Q: The target is a bacterial GIY-YIG domain-containing protein.

Target sequence: MTFRFDDPSHLSEHGFAGFFTVQELQETRCRSVPSEPGVYLVVRPGTTPPIFLRGSIGGHFKDRDPTVTTEKLIDKWVESTSVLYIGKAGSLRNRLKQYMDFGLGKPVGHHGGRYIWQLEHSTLLQLCWKATPDQDPAFVESHLIQNFNQQHGRLPFANLRF

Starting nanobody sequence: QVQLVESGGGSVQPGGSLRLSCVVSGYTLNDYHNGWFRQVPGKGLEWVSGISSKDKKAYYADSVKGRFTISQDNAKNTVYLQMNSLKPEDTAMYYCAAIETGPGGDYSQLYWGKGTQVTVSS

This is the structural model for those sequences.
Amino acid sequence: MTFRFDDPSHLSEHGFAGFFTVQELQETRCRSVPSEPGVYLVVRPGTTPPIFLRGSIGGHFKDRDPTVTTEKLIDKWVESTSVLYIGKAGSLRNRLKQYMDFGLGKPVGHHGGRYIWQLEHSTLLQLCWKATPDQDPAFVESHLIQNFNQQHGRLPFANLRF
Amino acid sequence: QVQLVESGGGSVQPGGSLRLSCVVSGYTLNDYHNGWFRQVPGKGLEWVSGISSKDKKAYYADSVKGRFTISQDNAKNTVYLQMNSLKPEDTAMYYCAAIETGPGGDYSQLYWGKGTQVTVSS
């Protein structure tokens, strides 16, 4: 189970599929995403320094502006990894549709992973997923986040803890 | 305060059985996902088994299917892992774990105990 979060080809070797851009998923309405329980990753190709937008492009669900301060974004940034967010779903397709709609500015509920919508060129970020029909997605997600934390000493950029 | 306390670990010969217990406090068992992870020193965590708070079904890693059974007793606030037909490969520190999830799945918080050692050797 020990795989590297800094190598997208290693993710594919461990059962992650897709690697479609945000733009592609928005244009296709996530038709390529399975309607199965599972986990998904937001992956950022390249190694250039991030540029943070002053305001989020995400939707105002229940009139809440998803924007956070640049200081918080800088504090959360994790270097030496391609993975920005680890999420789970009862239906991957339905959940990613919500996420993509949130990134289009629609007022839908997808608060998890919202920091990616303050990255310049967020539509070039990629989504990949792994169906978990024989496992509880909550445990699979927690396992991935814990391994990320062990490897990097902190949570992924867009994963928050309470 | 969420707390999880494991017990029931020990040493057994291959083919033997052990029953792990995890007494929880600070939450209602049915409201959280409850399960077990294990770790061999120098290796990553491995998920073993869990009961989903959403569908109430038990799930197992392929490596333990047919040999291990997870259950929970809400009246005793206890999660159990019955381990049968134990193999040397099952030797590990076993951690009871609970996952609190928020509405819509936007939030997850993992809680664990200190672990209980299981050693399978002749």

A: All structures and binding changes here are computational predictions, not measurements.

Q: With each chain numbered sequentially, what does changing the binder's serine 108 to valine do to the strength of the complex?

A: It is predicted to weaken it greatly. Ser108, in CDR3, hydrogen bonds to the target's Lys88 and Glu141. Valine has no hydroxyl to offer these charged partners, which may be why the variant cannot be placed reliably on the target.

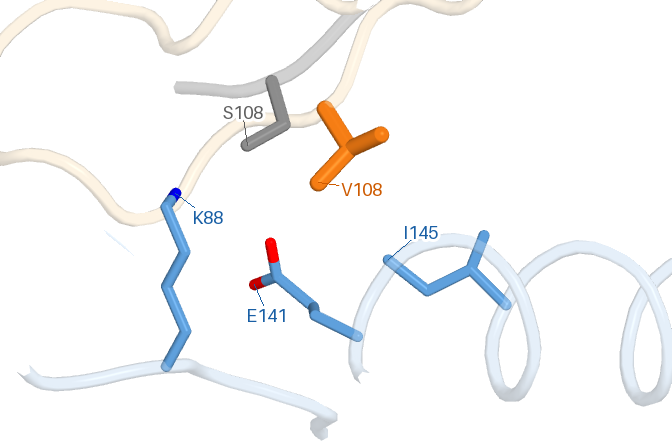
Serine 108 to valine, with the old side chain gray, the new one orange, and target residues Lys88, Glu141 and Ile145 blue. Here and below, any dashes link polar atoms that lie close in one sampled model; the text counts only contacts that most of the models share.

Q: How does histidine 33 to leucine affect the binder's recognition of the target?

A: Predicted recognition suffers badly. His33, in CDR1, hydrogen bonds to the target's Asp136 and rests against Ala138 and Phe139. Leucine gives no dependable structure, suggesting that hydrophobic contact alone cannot replace the polar ring.

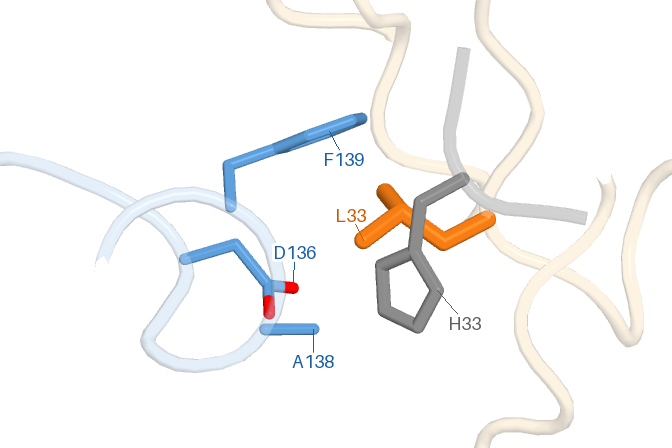
Histidine 33 to leucine, beside target residues Asp136, Ala138 and Phe139.

Q: Would the glycine 50 to phenylalanine variant bind better or worse than the best design so far?

A: Far worse, according to the prediction. Gly50, in CDR2, just grazes the target's Phe139. The variant's placement is uncertain, but a large ring probably crowds the space that Phe139 occupies.

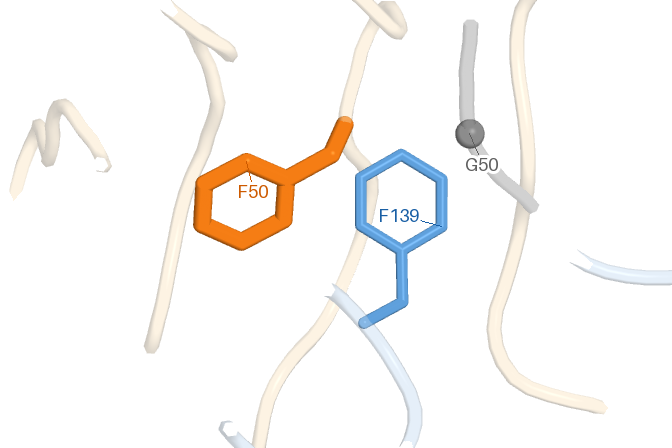
Glycine 50 to phenylalanine, near the target's Phe139.

Q: What does threonine 101 to isoleucine do to the strength of the complex?

A: It weakens the modelled complex. Thr101, in CDR3, lies against the target's Lys88. Isoleucine is larger and wholly nonpolar, perhaps a poor neighbour for that charge, though there is no trustworthy structure to confirm it.

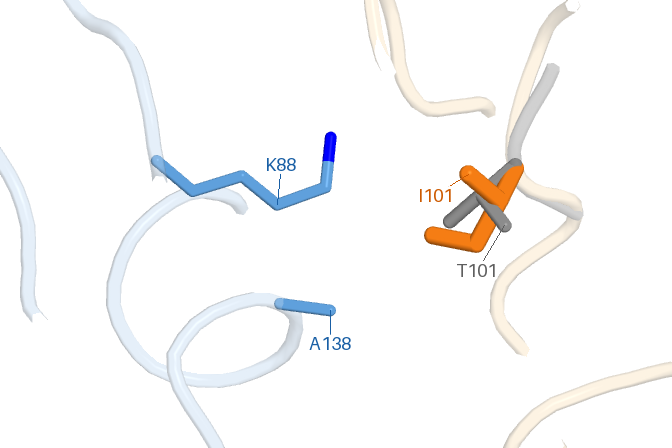
Threonine 101 to isoleucine, with target residues Lys88 and Ala138.

Q: Can you help me understand the effect of tyrosine 107 to leucine on recognition?

A: Recognition is expected to suffer. Tyr107, in CDR3, leans on the target's Phe162. Leucine's contacts cannot be assigned with confidence, but its branched side chain may match that ring less well than a broad aromatic surface does.

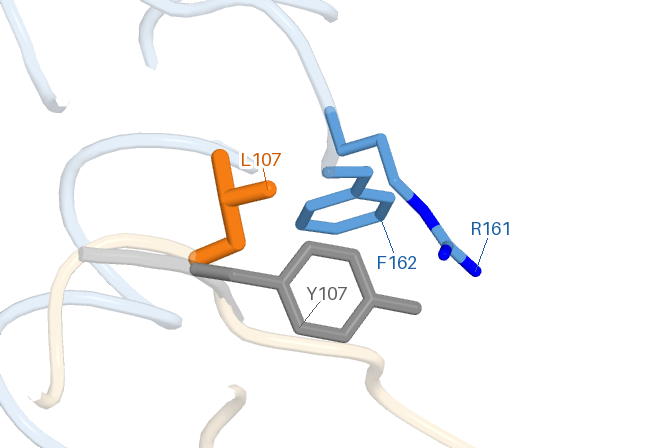
Tyrosine 107 to leucine, with target residues Arg161 and Phe162.

Q: Would the glycine 50 to leucine variant bind better or worse than the best design so far?

A: Its computed binding is far worse. Glycine sits lightly against the target's Phe139, whereas leucine leaves no convincing bound arrangement. An aliphatic side chain fares as poorly as an aromatic one, which points to bulk.

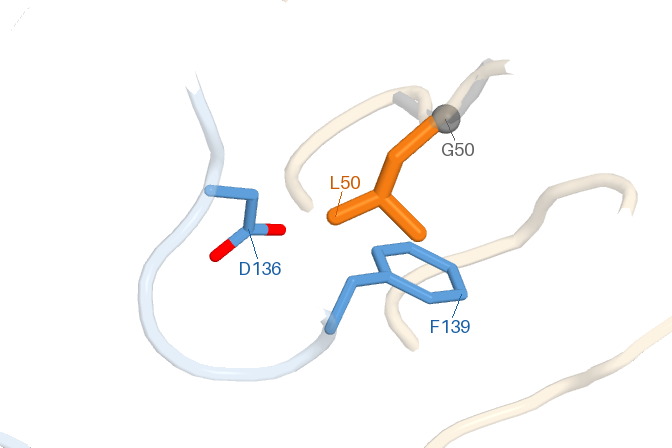
Glycine 50 to leucine, overlaid on the earlier design's pose, with target residues Asp136 and Phe139.

Q: What does histidine 33 to asparagine do to the complex?

A: It sharply weakens predicted binding, and the binder's position becomes uncertain. Asparagine can form hydrogen bonds, but may neither reach the target's Asp136 nor cover Ala138 and Phe139 as histidine does. Taken with leucine, this suggests that both shape and polarity matter here.

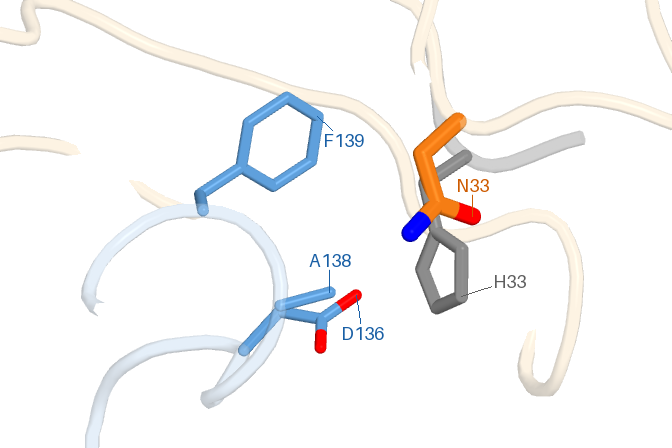
Histidine 33 to asparagine, beside target residues Asp136, Ala138 and Phe139.

Q: How does glycine 104 to valine affect recognition?

A: Modelled recognition suffers greatly. Gly104, in CDR3, hydrogen bonds through its backbone to the target's Arg95. No reliable complex emerges with valine, whose branched side chain may prevent the loop from bending as that bond requires.

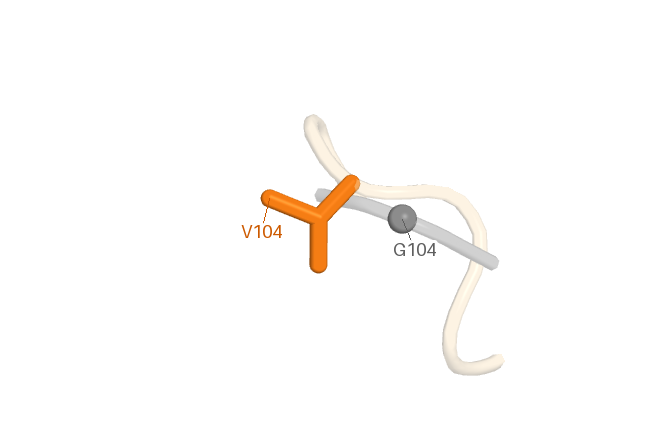
Glycine 104 to valine, with no target residue close enough to be drawn.

Q: Would the glycine 35 to methionine variant bind better or worse than the best design so far?

A: Far worse in the prediction, so the starting design remains the reference. Gly35, in CDR1, only brushes the target's Phe139. Methionine's placement is unresolved, but there may be no room for a long side chain.

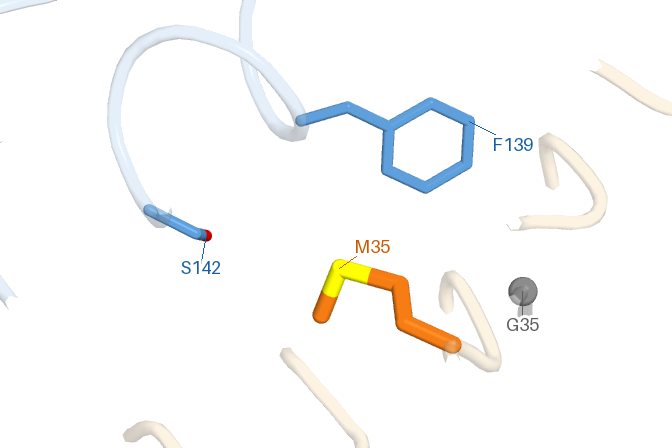
Glycine 35 to methionine, with target residues Phe139 and Ser142.

Q: What does leucine 110 to threonine do to the strength of the complex?

A: It is predicted to strengthen it greatly. Leu110, in CDR3, rests against the target's Ser142 and Gln146, both polar helix residues. Threonine instead hydrogen bonds to Ser142, and the binder's neighbouring Gln109 gains contact with the target's Phe162. A smaller side chain with a hydroxyl seems to suit this polar patch. The substitution is carried forward.

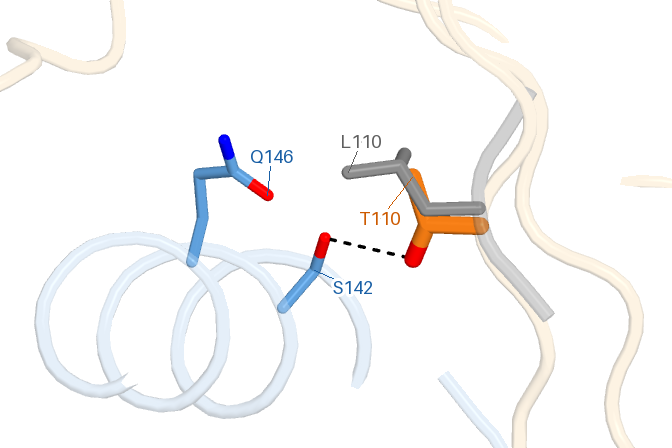
Leucine 110 to threonine, with target residues Ser142 and Gln146.

Q: With Thr110 in place, how does glycine 50 to isoleucine affect recognition?

A: Predicted recognition suffers severely. Glycine's slight contact with the target's Phe139 gives way to a complex too uncertain to describe. As with phenylalanine and leucine, crowding is the likely cause.

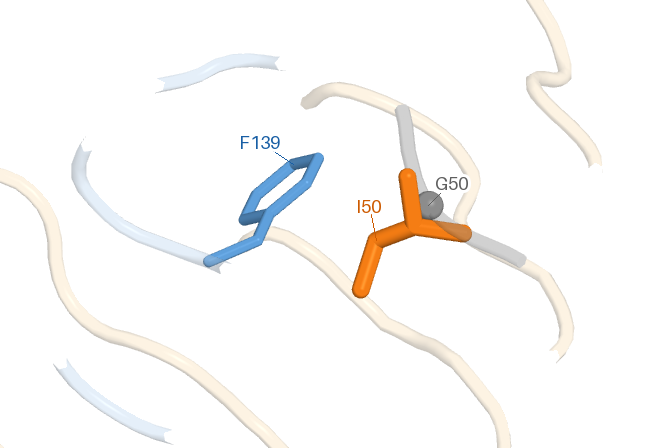
Glycine 50 to isoleucine, near the target's Phe139.

Q: Would the glycine 102 to serine variant bind better or worse than the best design so far?

A: Better, by the prediction. Gly102, in CDR3, has no consistent target contact, while serine settles against the target's Phe162. The binder's Tyr107 also gains contact with the target's Leu160. A small side chain plausibly adds surface and steadies the loop against the end of the target chain. Ser102 is kept alongside Thr110.

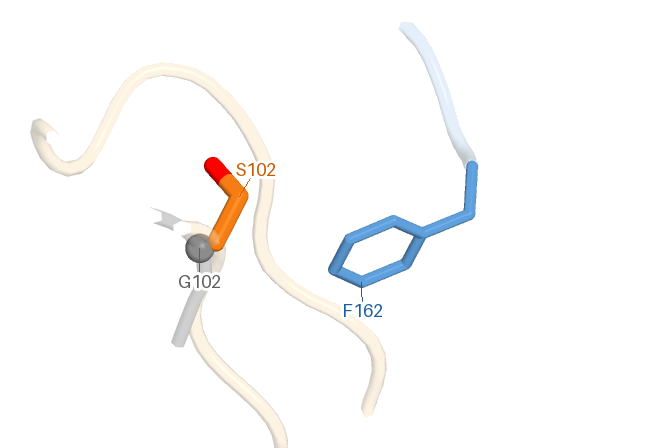
Glycine 102 to serine, near the target's Phe162.

Q: What does lysine 54 to aspartate do to the strength of the complex?

A: It strengthens the modelled complex and is carried forward. Lys54, in CDR2, makes only glancing contact with the target's Asp136, and aspartate puts a like charge near that residue, which would normally repel it.

Elsewhere, the binder's His33 regains its hydrogen bond to Asp136, absent in the preceding design, while its Ser52 loses one to Asp136 and its Ser108 loses one to the target's Lys88. These mixed changes do not explain the gain.

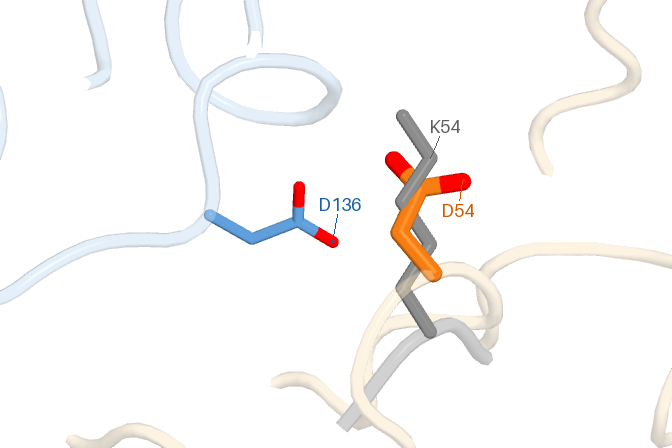
Lysine 54 to aspartate, near the target's Asp136.

Q: I wonder what glycine 105 to alanine does to recognition.

A: Computed recognition suffers, so glycine stays. In the best design so far, this CDR3 residue only skims the target's Tyr85, Lys88 and Arg95. Alanine gains a backbone hydrogen bond to Arg95, but the binder's Glu100 loses contact with the target's Phe162. The added methyl may shift the loop at a cost greater than the new bond repays.

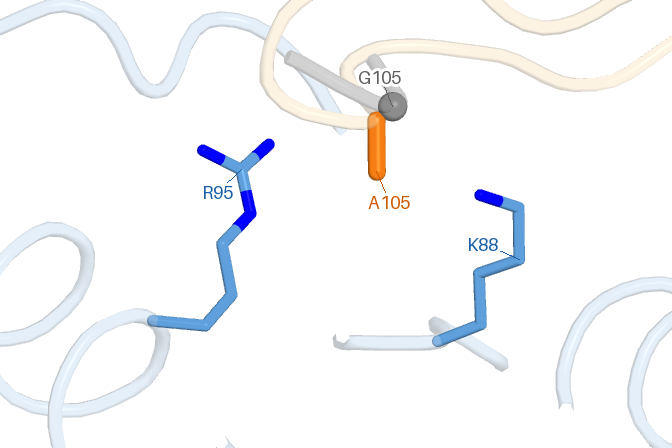
Glycine 105 to alanine, with target residues Lys88 and Arg95.

Q: Would the glycine 35 to lysine variant bind better or worse than the best design so far?

A: It is expected to bind far worse. Glycine lightly meets the target's Phe139, and lysine yields no credible bound structure. Burying a charge could hurt, but uncharged methionine also fares badly, so size is the simpler explanation.

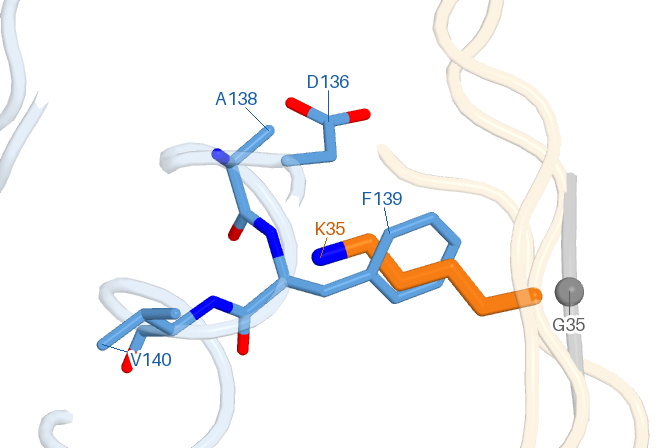
Glycine 35 to lysine, overlaid on the earlier design's pose, with target residues Asp136, Ala138, Phe139 and Val140.

Q: Which design comes out best overall?

A: The one combining leucine 110 to threonine, glycine 102 to serine and lysine 54 to aspartate. It is predicted to bind far better than the start, and its interface is modelled with confidence.

Final sequence: QVQLVESGGGSVQPGGSLRLSCVVSGYTLNDYHNGWFRQVPGKGLEWVSGISSDDKKAYYADSVKGRFTISQDNAKNTVYLQMNSLKPEDTAMYYCAAIETSPGGDYSQTYWGKGTQVTVSS

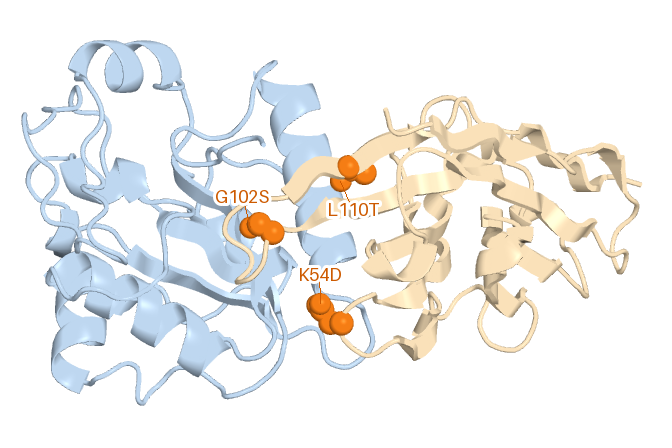
The whole final complex, with the target pale blue, the binder pale orange, and side chains that differ from the start as orange spheres.

Q: What does this target want from a binder?

A: The predictions favor hydrophobic and aromatic side chains around the target's Phe139, supplied by the binder's His33, Phe37, Trp47 and Ile99. His33 also hydrogen bonds to the target's Asp136, and neither leucine nor asparagine replaces it. On either side, the binder's Tyr59 covers the target's Asp134 to Asp136, and its Trp112 meets the target's Gln146.

Along the polar part of the target helix, they favor small hydroxyl side chains, with the binder's Ser108 bonding to Glu141 and its Thr110 to Ser142. The binder's Asp106 forms a salt bridge with the target's Arg95 and bonds to the backbone of His111 and Gly112, though no variant tests it. Near the target's Phe162, tyrosine is preferred to leucine at binder position 107, and serine to glycine at 102. Aspartate is favored over lysine at 54, for unclear reasons.

The predictions argue against bulky side chains at the binder's Gly35 and Gly50, which appear to leave room for the target's Phe139. They also favor keeping Gly104 and Gly105 in CDR3, and avoiding nonpolar replacements for Thr101 and Ser108.